User: The target is a HicB-like antitoxin domain protein from the Parcubacteria group, paired with a 92-residue minibinder.

Target sequence: MLSFVKVLNYTVKVHTAEEGGFWAEVPALPGCFTQGETIEEIAAMAKEAIECYIASLAKDGIRAPVEKKLKKQRSFFMPVEVRIRQFA

Starting binder: MSVVEEGRRILEDVKALIENGKNPKNALKHEEVPENPDPEERRTILRIIKRNLNIQLVQSKRLGEKYGKEEEYREFAEIIEEAIEVIEKALA

This is the structural model for those sequences.
Amino acid sequence: MLSFVKVLNYTVKVHTAEEGGFWAEVPALPGCFTQGETIEEIAAMAKEAIECYIASLAKDGIRAPVEKKLKKQRSFFMPVEVRIRQFA
Amino acid sequence: MSVVEEGRRILEDVKALIENGKNPKNALKHEEVPENPDPEERRTILRIIKRNLNIQLVQSKRLGEKYGKEEEYREFAEIIEEAIEVIEKALA
């Protein structure tokens, strides 16, 4: 079985939490969100959450969604690069 | 809001979606959710929620260890496991 790496890019929308810390959602992946105590952690946690989300979709035979063009907003956006292993 | 309180709201949202079709804002955290989902939309939403809850379950152990909040994140994980079980029963 051959495998190769595919690179995907997703935008992450970051929010401050009232009690401190951050939470983040992924507009292209409904229900994919994570939380963290610092901005650096949010980036790491979001990457892992996206990877797990896409792996779960693959187990259901669903391809990773392609991110649509996002309109500029006043929200804090953070680009995230995700590498996935695919089998031919 | 504490992590445990967030977990409880997620569980409540899951139950309300199953029982009453109520929009699960806390469990889904996504702006484009049908306000009054039909039964098949509810099943799709529940699968999406379960997917993220499994991810949060994995992340919660590491966050608890990293920040010295093991008990708080363990309680959160227990609530999330309950939410997953409720979803699995509803989808069975």

What does the site look like?

Advisor: The target presents a helical face running from E41 to D60, with hydrophobic M45, A49 and Y53 among acidic residues. Beside it lie the P30–C32 loop and strand residues W23, F33 and T34. The binder meets this surface through its second helix and a loop around its positions 28–31. All structures and effects described here are computed by a model, and real binding may differ.

User: What does V58I do in the binder's second helix?

Advisor: It is expected to leave affinity about the same. Neither valine nor the larger isoleucine makes steady contact with the target, so the starting design remains the parent sequence.

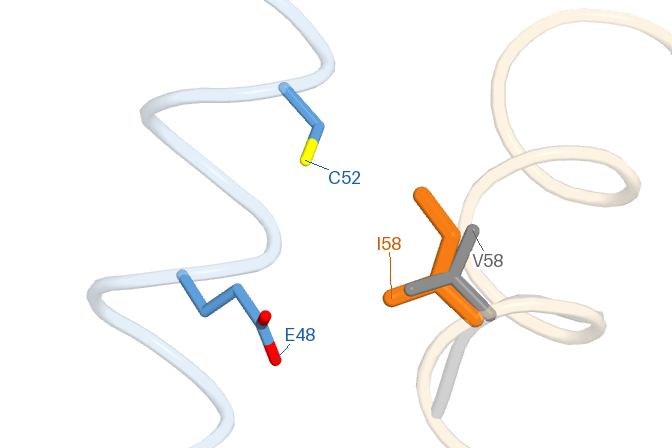
V58I near target E48 and C52, with the old side chain gray, the new one orange and target residues blue, as in all close-ups. The close-ups each come from a single predicted structure, whose polar contacts are dashed; the text follows the consensus of the predictions, so the two can differ.

User: And K69H?

Advisor: No real change in affinity is predicted. Both side chains at this loop position only graze target E37, and although contacts rearrange elsewhere, the substitution is not kept.

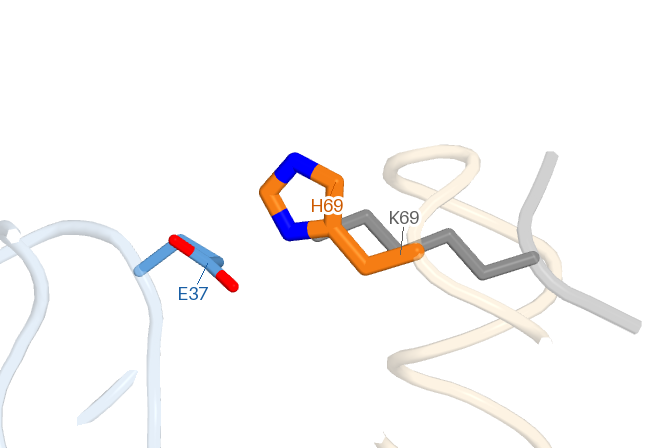
K69H beside target E37.

User: What about M1F, at the N-terminus?

Advisor: Expected affinity again holds steady. Methionine brushes target E19, whereas phenylalanine rests against target Q35 in a shifted pose. Other contacts come and go, so this added one is no reason to change the parent sequence.

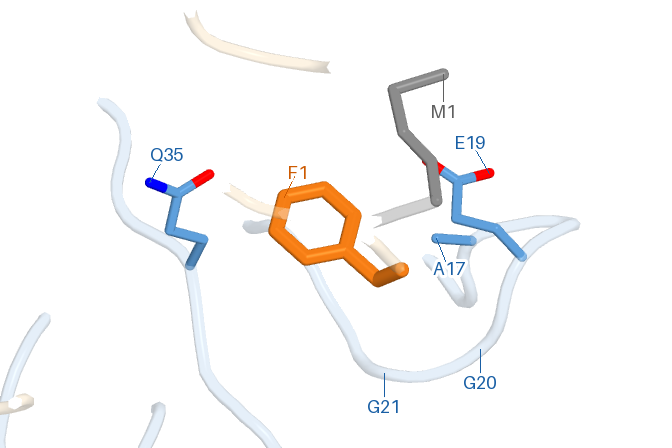
M1F with target E19 and Q35, the old binder overlaid on the new pose.

User: How does K29R fare?

Advisor: It is predicted to be neutral for affinity and is set aside. Arginine lies against target W23 and F33 just as lysine does, which suits two long, positively charged side chains.

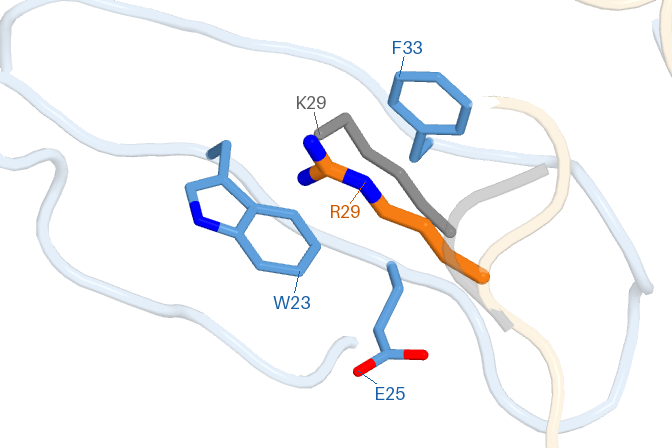
K29R with target W23, E25 and F33.

User: What happens with R62L/Y73V?

Advisor: This variant is expected to reduce affinity, and its placement on the target is uncertain. Binder R62 forms a salt bridge with target E48 that leucine cannot make. Binder Y73 has no steady target contact but might support the fold from the third helix, so either substitution could be responsible.

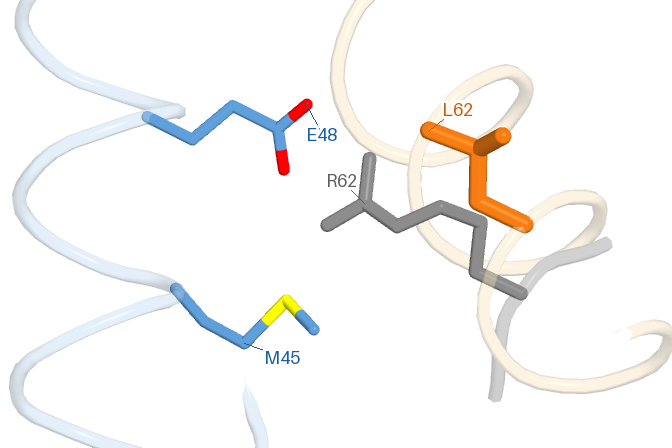
R62L near target M45 and E48, overlaid on the earlier pose.

User: And K29L/N52S?

Advisor: The pair is expected to enhance affinity greatly and becomes the parent sequence. Binder L29 only skims target F33, giving up lysine's packing on that ring and on target W23. At binder position 52, asparagine hydrogen-bonds to the backbone of target F33, while serine bonds to that of target G31.

The pose shifts, bringing binder I55 against target C32 and adding a hydrogen bond from binder Y67 to target E37. A smaller side chain may let the helix settle better against the target loop, but neither substitution is tested alone.

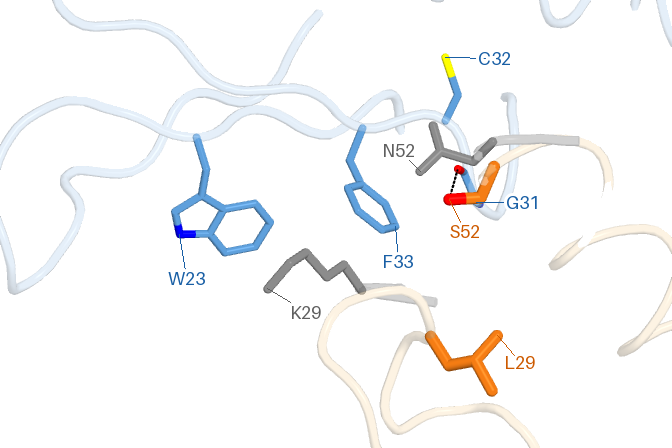
K29L/N52S with target W23, G31, C32 and F33.

User: What does H30S do in the binder's loop?

Advisor: A reduction in affinity is expected. Histidine lightly touches target E25 and F33, whereas serine hydrogen-bonds to the backbone of target P27. The pose moves and binder Y67 loses its bond to target E37, so the local gain may cost a better overall fit.

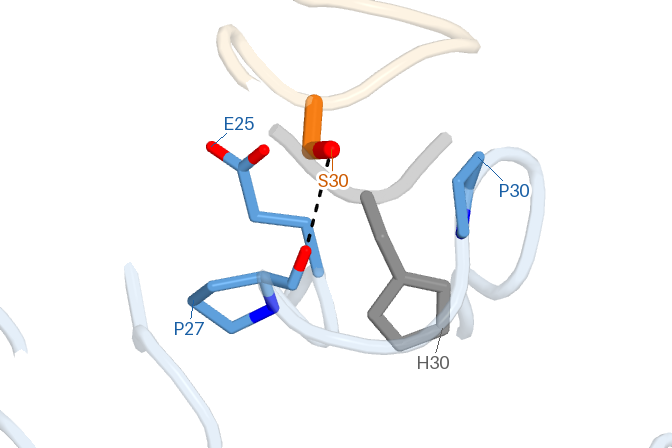
H30S with target E25, P27 and P30, the old binder overlaid on the new pose.

User: How about L28D/R62L?

Advisor: Predicted affinity drops sharply, and no reliable pose emerges. Aspartate puts a charge where binder L28 grazes target F33, while losing binder R62 removes the salt bridge to target E48 and arginine's packing on target M45. Both variants containing R62L suffer, which casts suspicion on it without isolating it.

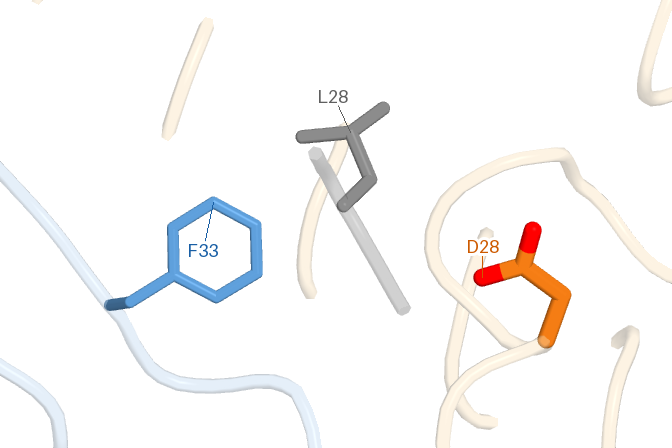
L28D near target F33, overlaid on the earlier pose.

User: What about I55V?

Advisor: Affinity is expected to stay much the same, so isoleucine is retained. Binder I55 sits against target C32, A49, C52 and Y53. Valine no longer reaches target C32 but keeps the others, suggesting that this hydrophobic patch accepts a slightly smaller nonpolar group.

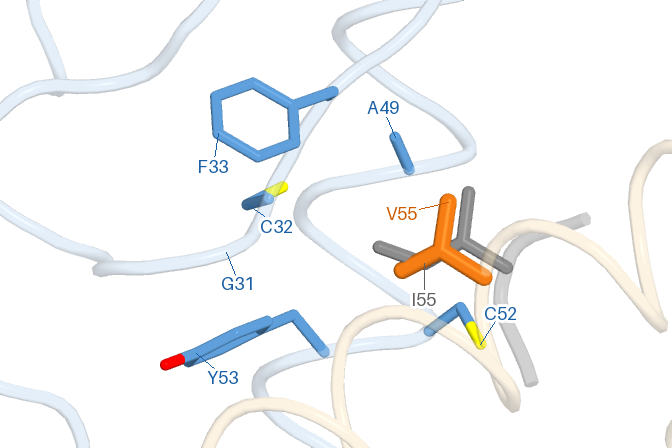
I55V with target C32, A49, C52 and Y53.

User: And L28P/I48Q?

Advisor: These are predicted to make little difference to affinity and are not carried forward. Binder P28 skims target F33 as leucine does, and binder Q48 takes over isoleucine's contact with target P30. Both positions appear to have some latitude.

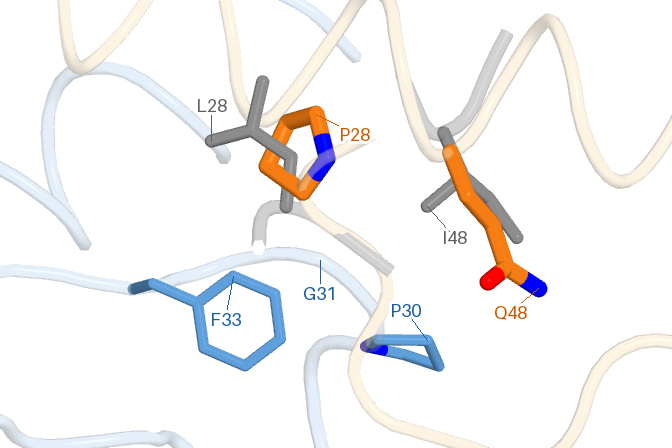
L28P/I48Q with target P30, G31 and F33.

User: What does L28F/I55T do?

Advisor: It is expected to reduce affinity severely, leaving no dependable pose. Threonine resembles the tolerated valine in shape but would bring a hydroxyl to the hydrophobic patch around target A49 and Y53. That is a plausible cost, although the bulkier binder F28 might also disturb the loop beside target F33.

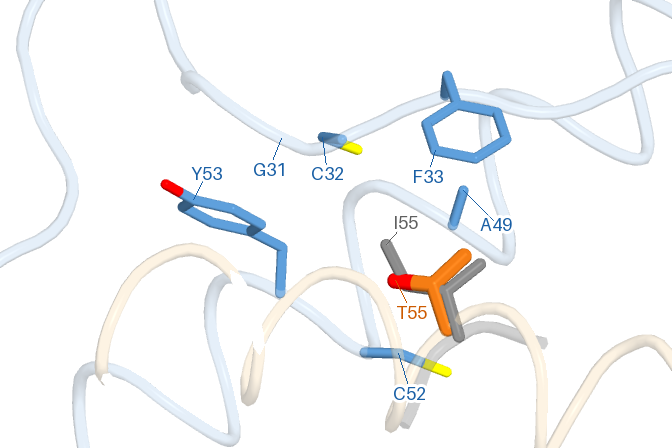
I55T with target C32, A49, C52 and Y53.

User: How does L29H fare?

Advisor: This substitution is expected to enhance affinity and joins the parent sequence. Leucine only brushes target F33, and histidine has no steady target contact at all, so the contacts do not explain the gain.

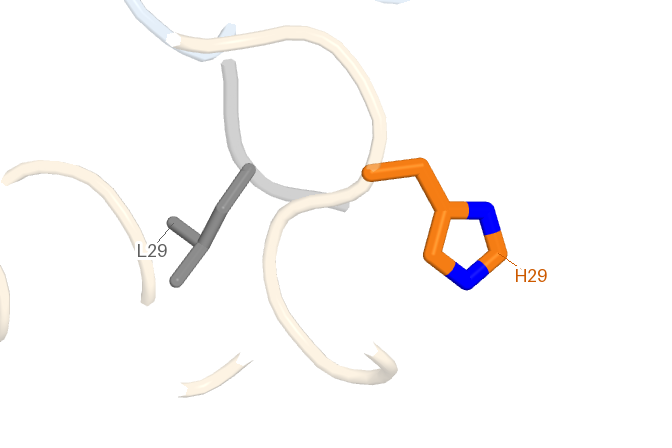
L29H, with no target residue close enough to be drawn.

User: And R51Y, in the second helix?

Advisor: Enhanced affinity is predicted, and the variant becomes the parent sequence. Arginine lies against target Y53 and L57 and forms a salt bridge with target D60. Tyrosine packs against all three plus target S56, and hydrogen-bonds to target D60. Its ring probably covers the nonpolar surface well while its hydroxyl still serves the carboxylate.

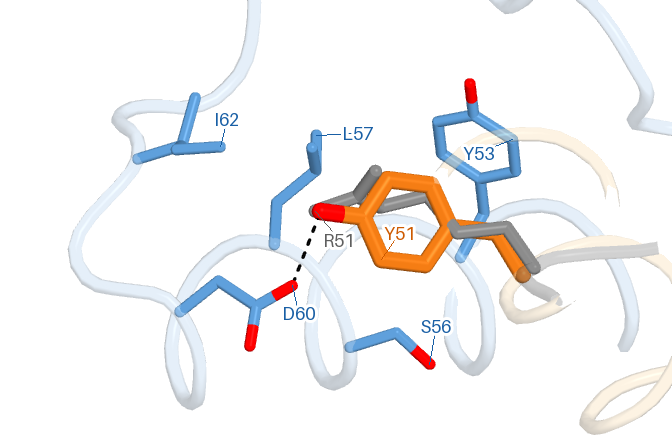
R51Y with target Y53, S56, L57 and D60.

User: What about the neighboring K50S?

Advisor: A large reduction in affinity is expected. Binder K50 forms a salt bridge with target D60, whereas short, uncharged serine makes no steady contact. The pose shifts, and binder H30 and E31 lose contacts with target W23, P30 and G31. The lysine may therefore help hold the whole binder in position.

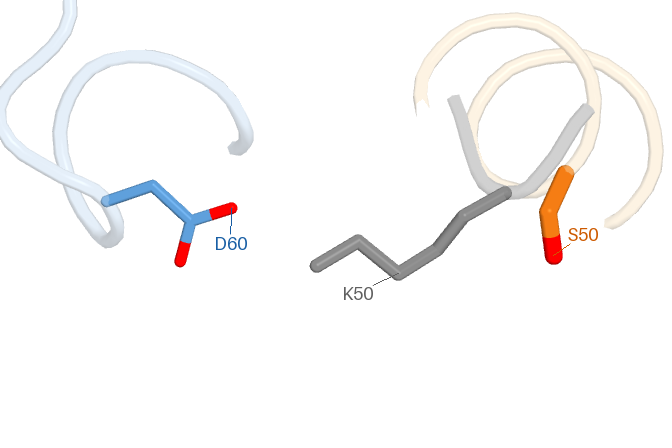
K50S beside target D60.

User: What happens with Y51Q?

Advisor: It is expected to reduce affinity substantially. Glutamine touches only target S56, giving up the packing on target Y53 and L57 and the hydrogen bond to target D60, and the pose moves. It seems unable to span this surface as tyrosine or arginine can.

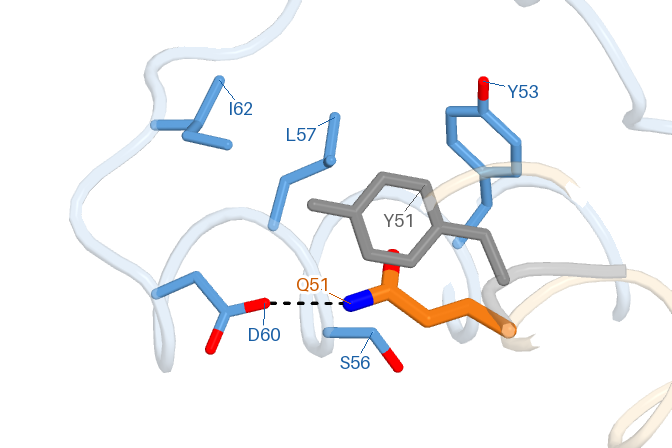
Y51Q with target Y53, S56, L57 and D60.

User: And Q59N?

Advisor: Predicted affinity falls steeply, and the model cannot place the binder with confidence. Binder Q59 packs against target M45 and hydrogen-bonds to its backbone, as well as to target T34 and E48. Asparagine has the same amide but is one carbon shorter, probably too short to join that network.

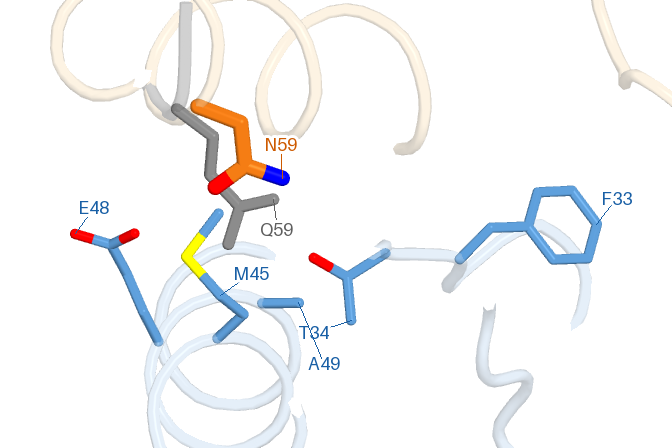
Q59N with target T34, M45 and E48, overlaid on the earlier pose.

User: How does Y51H compare?

Advisor: Here a major reduction in affinity is expected, with no trustworthy pose. Histidine is aromatic but smaller and more polar than tyrosine. It likely cannot both cover target Y53 and L57 and reach target D60, so a ring alone seems insufficient.

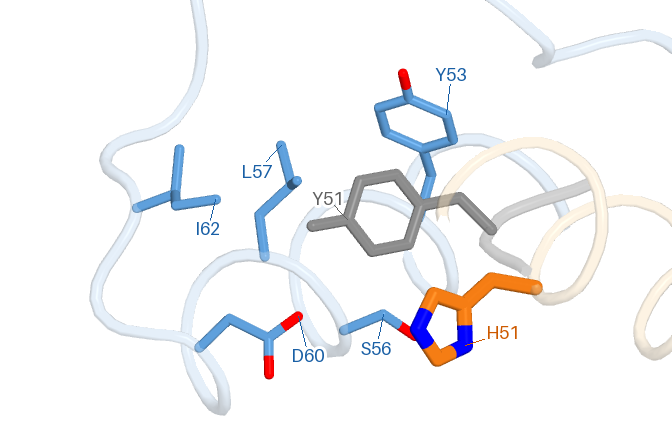
Y51H with target Y53, S56, L57 and D60.

User: What does L63F do?

Advisor: Affinity is expected to be essentially unchanged, and leucine stays. Phenylalanine turns glancing contacts with target Q35 and M45 into fuller packing, so there seems to be room here but little reward for filling it.

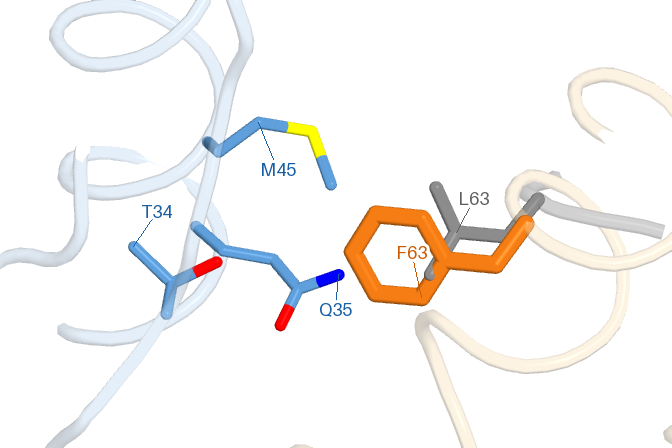
L63F with target T34, Q35 and M45.

User: And V58N/Q59K?

Advisor: Together they are expected to reduce affinity heavily, and the pose becomes uncertain. Binder V58, which packs against target E48 in the parent sequence, gives way to a polar residue less suited to helices. Lysine at binder position 59 could pair with target E48 but cannot reproduce an amide's mix of donor and acceptor. That fits the Q59N result, though V58N may contribute.

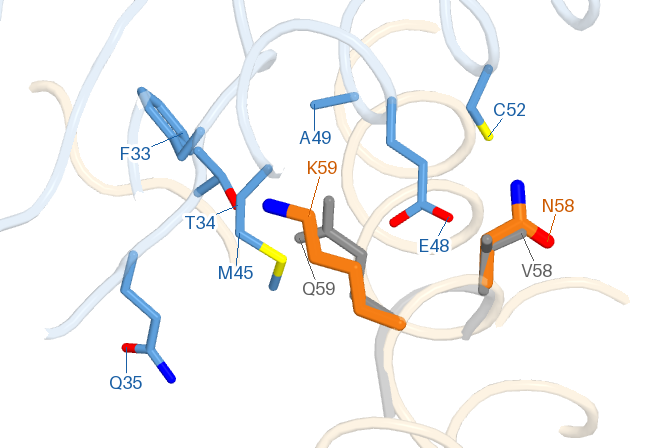
V58N/Q59K with target T34, M45 and E48, overlaid on the earlier pose.

User: Which design comes out best overall?

Advisor: The one carrying K29H/R51Y/N52S relative to the start. It is expected to have greatly enhanced affinity, and its interface is confidently modelled.

Final binder: MSVVEEGRRILEDVKALIENGKNPKNALHHEEVPENPDPEERRTILRIIKYSLNIQLVQSKRLGEKYGKEEEYREFAEIIEEAIEVIEKALA

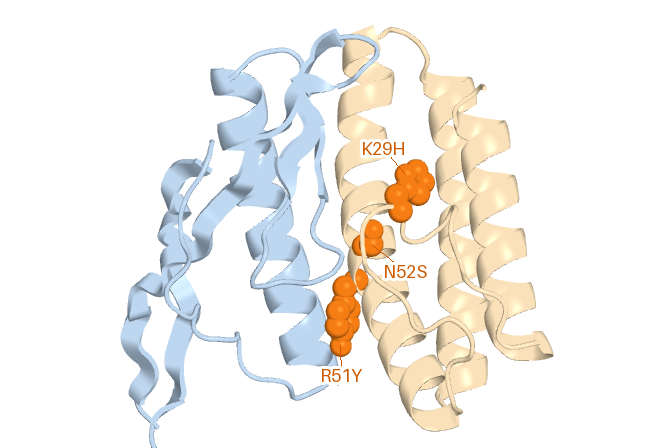
The final complex, with the target pale blue, the binder pale orange and side chains that differ from the start as orange spheres.

User: What does this target want from a binder?

Advisor: The predictions favor an interface carried by the binder's second helix. They prefer lysine at binder position 50 to pair with target D60, and tyrosine at 51 to cover target Y53 and L57 while bonding to that same aspartate. Binder position 55 suits isoleucine or valine against target A49, C52 and Y53, and 59 suits glutamine, linking target T34, M45 and E48.

Serine at binder position 52, bonded to the backbone of target G31, and arginine at 62, paired with target E48, also look worth keeping, though the evidence comes from paired substitutions. In the binder's loop, histidine is favored at 29 and 30.

The predictions argue against serine at binder positions 30 or 50, glutamine or histidine at 51, and a shortened side chain at 59. More tentatively, they discourage a polar group at 55 and loss of the positive charge at 62. Extra bulk at binder positions 1, 58 or 63 brings no expected gain.